# Side-chain swaps in an antibody Fv against YycD

A phenylalanine on a strand stands out among the small hydrophobic and charged side chains on one face of YycD, an uncharacterized protein from Bacillus subtilis. YycD is the target here, and the binder is an antibody Fv. All structures and outcomes below are computed predictions, and real binding may differ.

Target sequence: MIKKYAITPNVDADGWFIEVENVAPTALYTSKDAAIEKAKQVAKENSPSKLVIYDQFKNVEEEHSF

Starting Fv: VH: EVQLVQSGAEVKKPGSSVKVSCKASGGSFREAVISWVRQAPGQGLEWMGGILLLLDYENYAQKFQGRVTITADESTSTAYMELSSLRSEDTAVYYCARSDLYSPLGFDSWGQGTLVTVSS VL: NFMLTQPHSVSESPGKTVTISCTRSSGSIGSTSIYWYQQRPGSAPTTVIYRNSNRPSGVPDRFSGSIDSSSNSASLTISGLKTEDEADYYCQSFDKSNGPLVFGGGTKLTVL

Modelled complex:
């Protein structure tokens, strides 16, 4: 089973959630780059995994497989 | 089946600290959010904060910022909540509660509660 | 930040149906999931509804949850009331702005 991670914006797009298994936000970061870096670290540690990064409009911006 | 077992009741003096433990069994401890929720006598539920080891993430309610510290020990599957500078209004039952990967916005399991009484 | 408002108390006779409301003060009730907890006197809370309308194992099907976008509220409905249903009921949601969990003020259900 491939573990799924996502970076999604909060309501005002001034913070970024890391969502685990695409169900719900779990941690909120004020820096998108920091959220991405942490999510990549965790996704690599829990391979096989997939990370989907959304933009401020909730469209897919990037996808990474690990 | 996830079980959460908390440490026993405590009587504390104003100005001191209390540390309550919450041992989890069943499920993934690292991938669960362990939250702390308190209930003063005759009052409702109040979220204090939570911890998620998977992401090295802790979050605290603004009301408790600076007074509450939530930690966890993965090797013993135990979370801890420490509340400092205790006052009489901190007298409450303190619950730990767990969210899993598939219902991370709410709780699937609750500890039995720990009564903390703050009195002179 | 938002509040979840519940009636302070409701009462109804055994065998009847009661609905407990949970109204969100700002932002859409549908923007995140609603959970319902039952707390019998002297006991820890237990989850009776998760993710708006789902029942955990062991929760009778006479408990149901729903969302109403027009009133910006969630509801817990208990049909076929039993005296053992006498408890406090709390709704809870997640604040997607800043990440805290938000509880309703609680509703005392009396079964007369």
């Amino acid at each position: 089973m491939i573990k799924k991670y996502a970076i999604t914006p909060n309501v005002d797009a001034d913070g970024w959630f890391i969502e685990v298994e695409n169900v719900a936000p779990t941690a909120l970061y004020t820096s998108k780059d920091a959220a991405i870096e942490k999510a990549k670290q965790v996704a690599k540690e829990n391979s096989p995994s997939k990370l989907v990064i959304y933009d401020q409009f909730k469209n897919v911006e990037e996808e990474h497989s690990f | 089946e996830v079980q959460l077992v908390q440490s026993g009741a405590e009587v504390k003096k104003p100005g001191s600290s209390v540390k309550v433990s919450c041992k989890a069994s069943g499920g993934s401890f690292r991938e669960a959010v362990i939250s702390w929720v308190r209930q003063a006598p005759g009052q409702g539920l109040e979220w204090m904060g939570g911890i998620l080891l998977l992401l090295d993430y802790e979050n605290y309610a603004q009301k408790f910022q600076g007074r509450v510290t939530i930690t966890a020990d993965e090797s013993t599957s135990t979370a801890y909540m420490e509340l400092s500078s205790l006052r009489s209004e901190d007298t409450a039952v303190y619950y730990c509660a767990r969210s899993d990967l598939y219902s991370p916005l709410g709780f699937d399991s609750w500890g039995q509660g720990t009564l903390v009484t703050v009195s002179s | 930040n938002f509040m979840l408002t519940q009636p302070h108390s409701v009462s109804e006779s055994p065998g009847k149906t009661v609905t407990i409301s949970c109204t969100r003060s700002s932002g859409s009730i549908g923007s995140t999931s609603i959970y319902w907890y039952q707390q019998r006197p002297g006991s820890a809370p237990t989850t009776v509804i998760y993710r708006n309308s789902n029942r955990p194992s062991g929760v009778p099907d006479r408990f149901s949850g729903s969302i109403d976008s027009s009133s910006n509220s969630a509801s817990l409905t208990i049909s076929g009331l039993k005296t053992e249903d006498e408890a406090d009921y709390y709704c809870q949601s997640f604040d997607k702005s800043n990440g805290p969990l938000v509880f309703g003020g609680g509703t005392k259900l009396t079964v007369l």

Binder residues carry H: or L: for the heavy or light chain, and target residues have no prefix. Numbering is sequential along each chain. Each variant is made from, and compared with, the template, meaning the best design so far. The starting Fv has no reliable placement on the target.

## L to V at H:54

Swapping L to V at position H:54, in CDR-H2, is predicted to be damaging. Valine is shorter and branches closer to the backbone, but neither design docks convincingly, so no contact explains the result. The starting Fv remains the template.

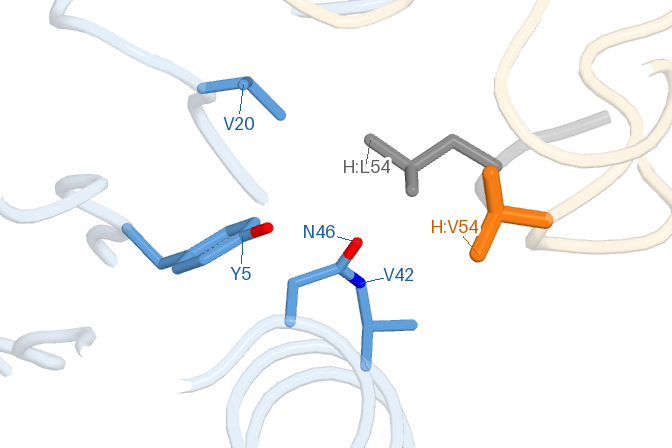
L to V at H:54, with the old side chain in gray, the new one in orange and target residues Y5, V20, V42 and N46 in blue. The close-ups each come from a single predicted structure, whose polar contacts are dashed; the discussion ignores those that don't recur across predictions.

## E to W at H:31

For E to W at position H:31, in CDR-H1, the predicted effect is probably negative. A bulky aromatic ring replaces an acid, and the binding mode stays too uncertain to interpret. The swap is dropped.

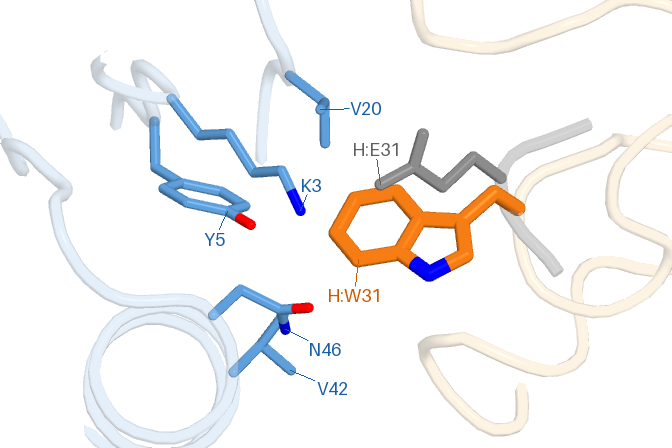
E to W at H:31, with target residues K3, Y5, V20, V42 and N46.

## V to R at H:33, F to L at H:107, F to L at L:94

This variant combines V to R at position H:33 with F to L at both H:107 and L:94, and is predicted to be damaging. CDR-H1 gains a charge while CDR-H3 and CDR-L3 each lose a ring. With no dependable complex, the cause is unclear, and the template stands.

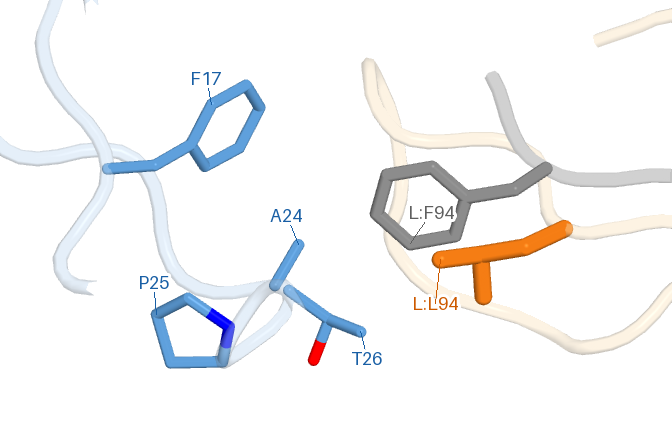
F to L at L:94, with target residues F17, A24, P25 and T26.

## E to W at H:31, L to Y at H:55, K to L at L:96

Together, E to W at position H:31, L to Y at H:55 and K to L at L:96 have a negative predicted effect. Removing charges from CDR-H1 and CDR-L3 and adding aromatic bulk to the heavy chain leaves the docking unresolved. None of the swaps is kept.

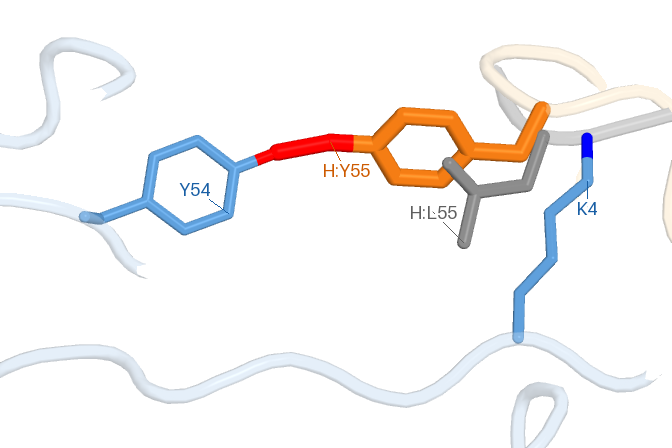
L to Y at H:55, with the old binder laid onto the new pose, near target residues K4 and Y54.

## L to Y at H:55, P to R at H:104, K to G at L:96

The set of L to Y at position H:55, P to R at H:104 and K to G at L:96 is predicted to be damaging. Losing proline and adding glycine could loosen CDR-H3 and CDR-L3, but there are no trustworthy contacts to assign a cause. The template is unchanged.

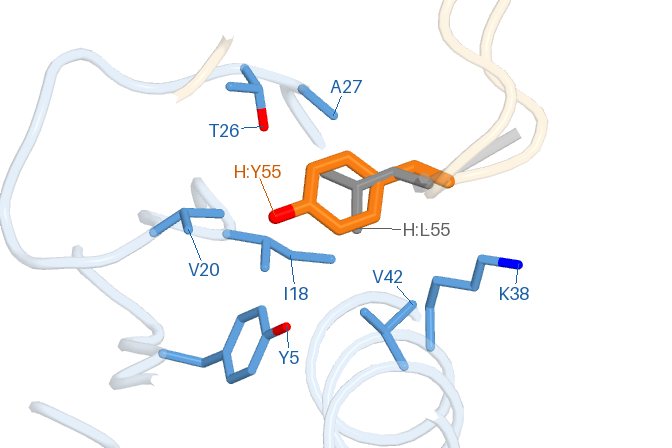
L to Y at H:55, with target residues including Y5, I18, V20 and V42.

## L to F at H:105

The predicted effect of L to F at position H:105, in CDR-H3, is negative. The side chain stays hydrophobic but becomes larger and flatter. The Fv still fails to settle on the target, so the loss is unexplained, and leucine stays.

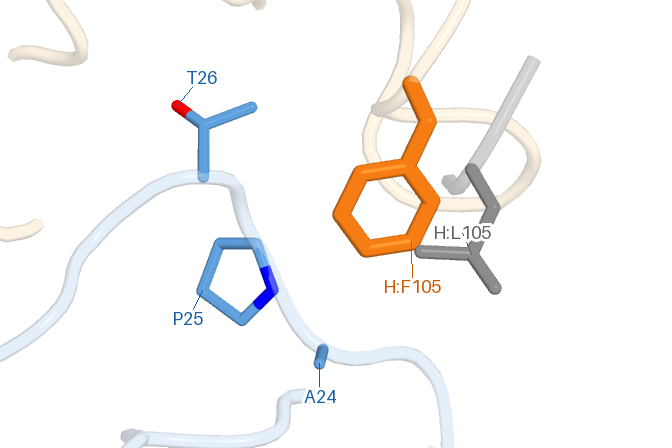
L to F at H:105, with target residues A24, P25 and T26.

## E to Y at H:31, D to E at H:56, Y to V at H:102

Changing E to Y at position H:31, D to E at H:56 and Y to V at H:102 is predicted to be damaging. Every heavy-chain CDR changes at once and the placement remains doubtful, so no single swap can be blamed. All are discarded.

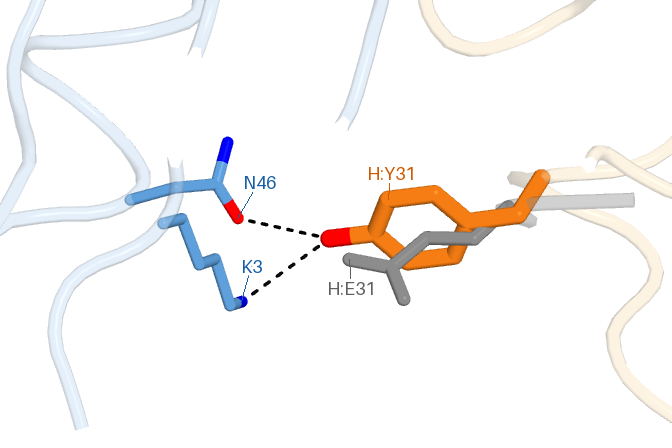
E to Y at H:31, with target residues K3 and N46.

## L to F at H:55

L to F at position H:55, in CDR-H2, is predicted to be advantageous. Where the leucine design has no defined interface, this variant docks clearly. The ring lies against Y5, I18, V20 and A27 on the target's strands and K38 and V42 on its helix, while the residue's backbone hydrogen-bonds to Y29.

Phenylalanine plausibly fills this largely nonpolar hollow better than leucine does. Tyrosine appears here only alongside other swaps, so its own effect is unknown. This variant becomes the template.

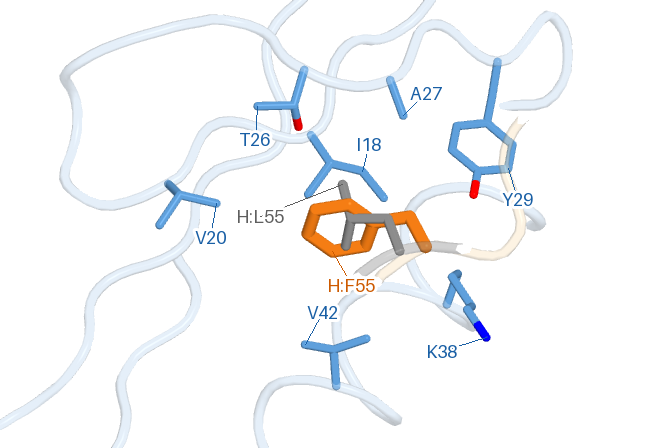
L to F at H:55, with target residues including I18, V20, A27, Y29, K38 and V42.

## L to M at H:101

With L to M at position H:101, in CDR-H3, the predicted effect is probably negative. Both side chains rest on V20, but H:Y102 loses contact with V20 and E21, and H:Y57 loses its hydrogen bond to the backbone of target L28. Flexible methionine may brace the interface less well, and leucine is retained.

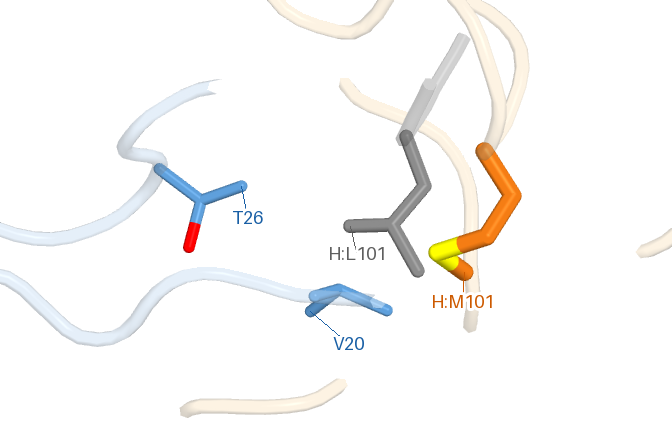
L to M at H:101, with target residues V20 and T26.

## S to W at L:97

The swap of S to W at position L:97, in CDR-L3, is predicted to be damaging. The serine's backbone hydrogen-bonds to N10 in a target loop, whereas the tryptophan variant no longer docks reliably. There may be too little room for an indole beside this loop. Serine stays.

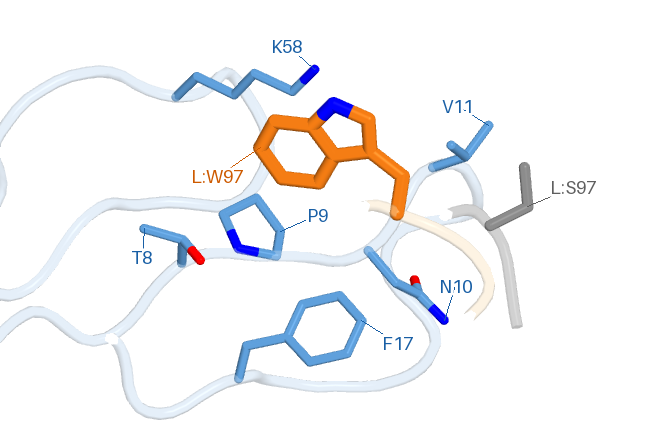
S to W at L:97, with the old binder laid onto the new pose, near target residues including P9, N10 and V11.

## D to Q at H:56, P to L at H:104, K to Y at L:96

D to Q at position H:56, P to L at H:104 and K to Y at L:96 are jointly predicted to be tolerated. At H:56, a salt bridge with K38 becomes a hydrogen bond. H:104 moves from A24 and T26 to E21 and V23. L:Y96 keeps the contact with F17, pairs its backbone with that of V11 and removes a positive charge near K58.

Elsewhere, H:S99 gains a hydrogen bond to the A24 backbone, but H:F55 leaves K38 and L:F94 leaves F17. Gains and losses appear to cancel, and the template stands.

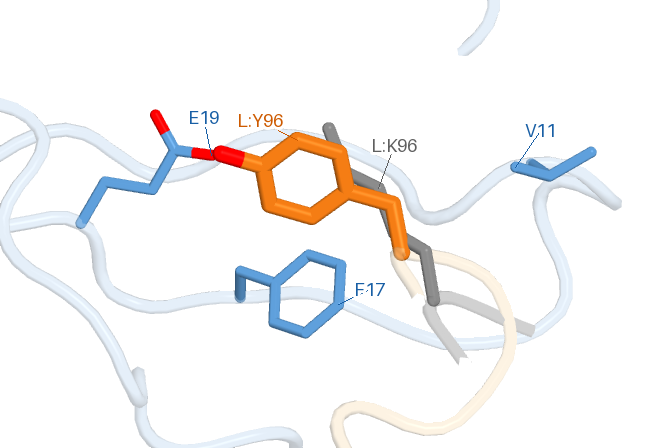
K to Y at L:96, with target residues V11, F17 and E19.

## Y to F at H:57, Y to F at H:102, K to R at L:96

The predicted effect of Y to F at positions H:57 and H:102, with K to R at L:96, is neutral. H:F57 still covers target A27, L28 and Y29 but loses the hydrogen bond to the L28 backbone. H:F102 keeps V20 and E21 and also reaches K3.

L:R96 adds a hydrogen bond to T8 and a salt bridge with E19, though it remains near the like charge of K58. These gains may be offset by the lost bond and by H:R30 approaching K38. Nothing is carried forward.

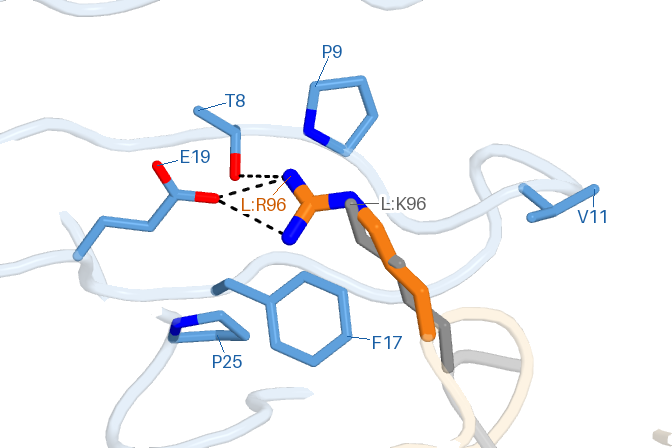
K to R at L:96, with target residues including T8, V11, F17 and E19.

## P to G at H:104

For P to G at position H:104, in CDR-H3, the predicted effect is strongly positive. Proline presses against A24 and T26, while glycine only grazes V23 and A24. Farther off, L:K96 gains a backbone-to-backbone hydrogen bond with V11, and H:D56 gives up its packing against K38.

The glycine's own contacts do not explain so large a gain. Removing the rigid ring may let the loop relax and the light chain seat better. This variant, with H:F55 and H:G104, is the new template.

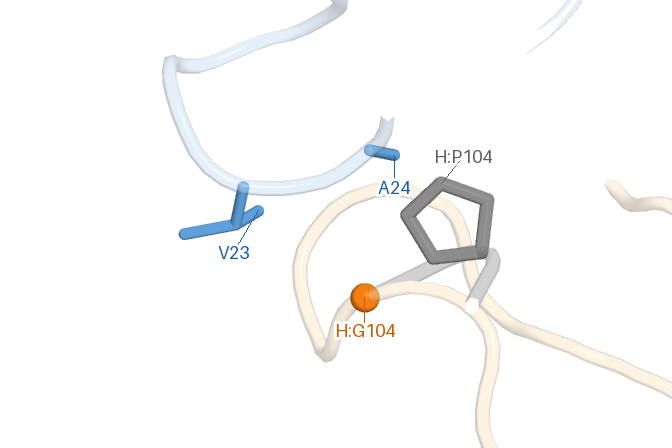
P to G at H:104, with the old binder laid onto the new pose, near target residues V23 and A24.

## K to N at L:96

K to N at position L:96 is predicted to be damaging. The backbone bond with V11 survives, but asparagine leans on V11 instead of reaching F17 and P25 as lysine does. The salt bridge from H:E31 to K3 also disappears. A short polar side chain seems a poor cover for this nonpolar patch, and the swap is dropped.

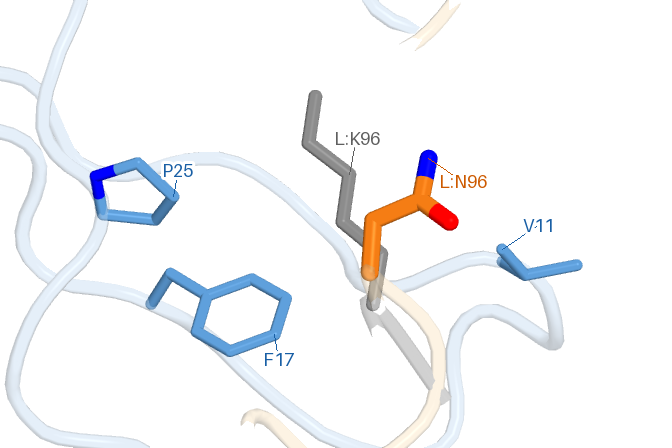
K to N at L:96, with target residues V11, F17 and P25.

## F to W at L:94

Enlarging F to W at position L:94, in CDR-L3, has a negative predicted effect. Either ring meets F17 and P25, but CDR-H2 loses packing: H:L52 from T26, H:F55 from A27 and H:Y57 from target L28. H:R30 also nears the like charge of K38. The bigger ring may tilt the whole Fv, and phenylalanine is kept.

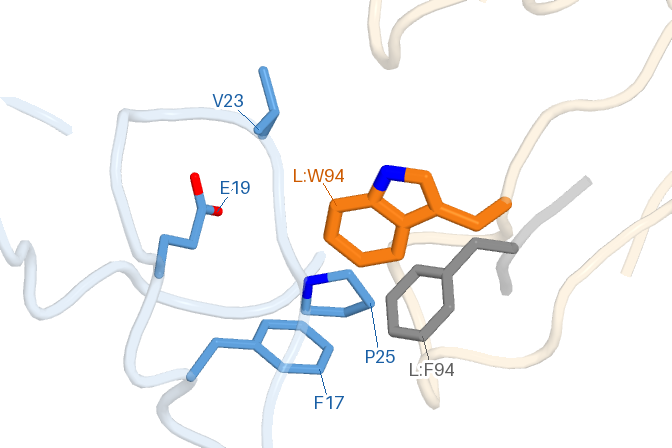
F to W at L:94, with target residues F17, E19, V23 and P25.

## Y to M at H:57

Y to M at position H:57, in CDR-H2, is predicted to be tolerated. Tyrosine lies along target A27 and L28 and hydrogen-bonds to the L28 backbone, whereas methionine touches A27 and Y29 without that bond. Nonpolar cover of this strand seems sufficient, in line with the earlier phenylalanine variant. With no gain, the template stays.

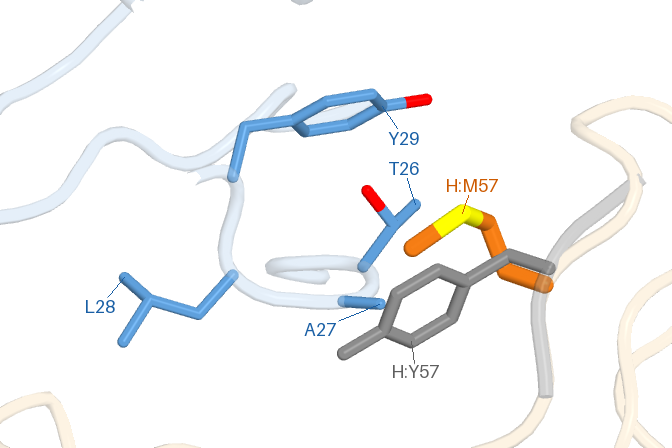
Y to M at H:57, with target residues T26, A27, L28 and Y29.

## E to G at H:31

The predicted effect of E to G at position H:31 is negative. Glutamate forms a salt bridge with K3, and glycine makes no lasting contact. A new bridge from L:K96 to E19 evidently does not compensate. The charge pair likely matters, which also fits the tryptophan and tyrosine variants here. Glutamate remains.

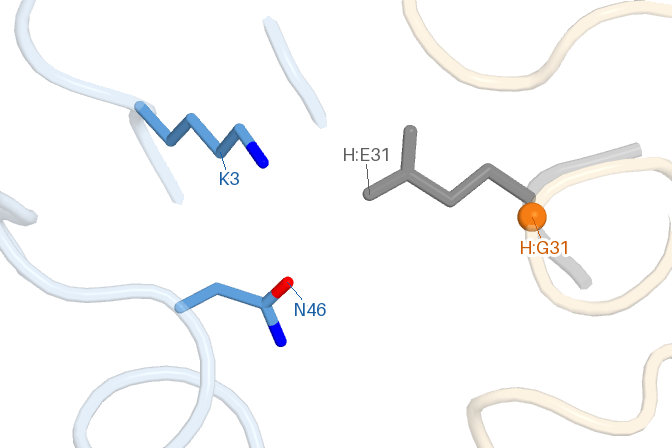
E to G at H:31, with target residues K3 and N46.

## S to Y at H:103, S to D at L:33, K to R at L:96

Combining S to Y at position H:103, S to D at L:33 and K to R at L:96 is predicted to be advantageous. H:103, in CDR-H3, has no persistent target contact before or after, and L:D33, in CDR-L1, only begins to brush V23. L:R96 keeps the lysine's contacts with V11, F17 and P25, and adds a hydrogen bond to T8 and a salt bridge with E19.

Arginine's long stem and charged tip appear to suit this mixed surface. However, no variant isolates it, and its earlier combination is neutral, so the credit belongs to the set. All three swaps enter the template.

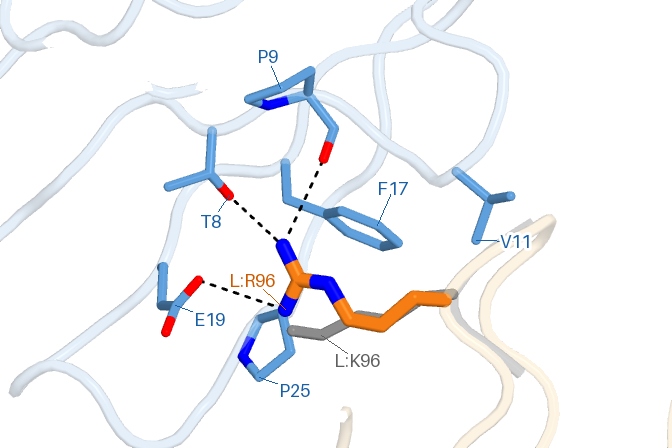
K to R at L:96, with target residues T8, P9, V11, F17, E19 and P25.

## V to L at H:33

V to L at position H:33, in CDR-H1, makes essentially no predicted difference. Neither side chain consistently reaches the target. H:Y57 slips off T26 and L:R96 off F17 without evident cost, and valine is retained.

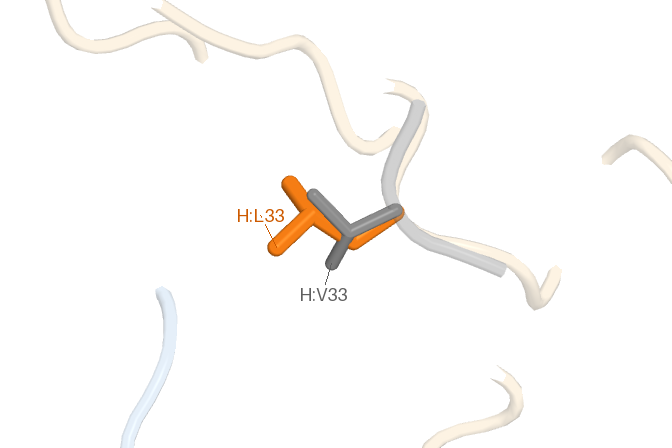
V to L at H:33, with no target residue close enough to be drawn.

## The resulting design

The best design overall carries L to F at H:55, S to Y at H:103, P to G at H:104, S to D at L:33 and K to R at L:96. It is predicted to be far better than the start, with a confidently modelled interface.

Final Fv: VH: EVQLVQSGAEVKKPGSSVKVSCKASGGSFREAVISWVRQAPGQGLEWMGGILLLFDYENYAQKFQGRVTITADESTSTAYMELSSLRSEDTAVYYCARSDLYYGLGFDSWGQGTLVTVSS VL: NFMLTQPHSVSESPGKTVTISCTRSSGSIGSTDIYWYQQRPGSAPTTVIYRNSNRPSGVPDRFSGSIDSSSNSASLTISGLKTEDEADYYCQSFDRSNGPLVFGGGTKLTVL

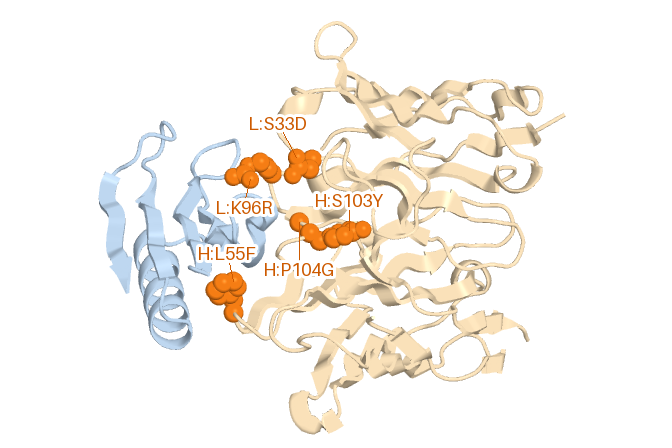
The whole final complex, with the target in pale blue, the binder in pale orange and side chains that differ from the start as orange spheres.

## What YycD wants from a binder

The predictions favor phenylalanine at H:55, in the hollow between the target's strands and helix. Around it, H:L52 meets T26, H:L54 meets V42, and H:57 covers the strand near A27, where tyrosine or methionine serves. In CDR-H3, they favor glycine over proline at H:104, with leucines at H:101 and H:105 covering V20, A24 and P25, and H:Y102 reaching K3 and E21.

On the light chain, the modelled interface uses phenylalanine at L:94 and a long side chain at L:96 against F17 and P25, with backbone bonds from L:96 to V11 and from L:S97 to N10. Complementary charges surround the nonpolar contacts: H:E31 with K3, H:D56 with K38 and L:R96 with E19.

The predictions argue against tryptophan at L:94 or L:97, a short polar residue at L:96, loss of the acid at H:31 and, less certainly, methionine at H:101. Valine at H:54 and phenylalanine at H:105 are also disfavored, though both are tested only in an Fv without a settled binding mode.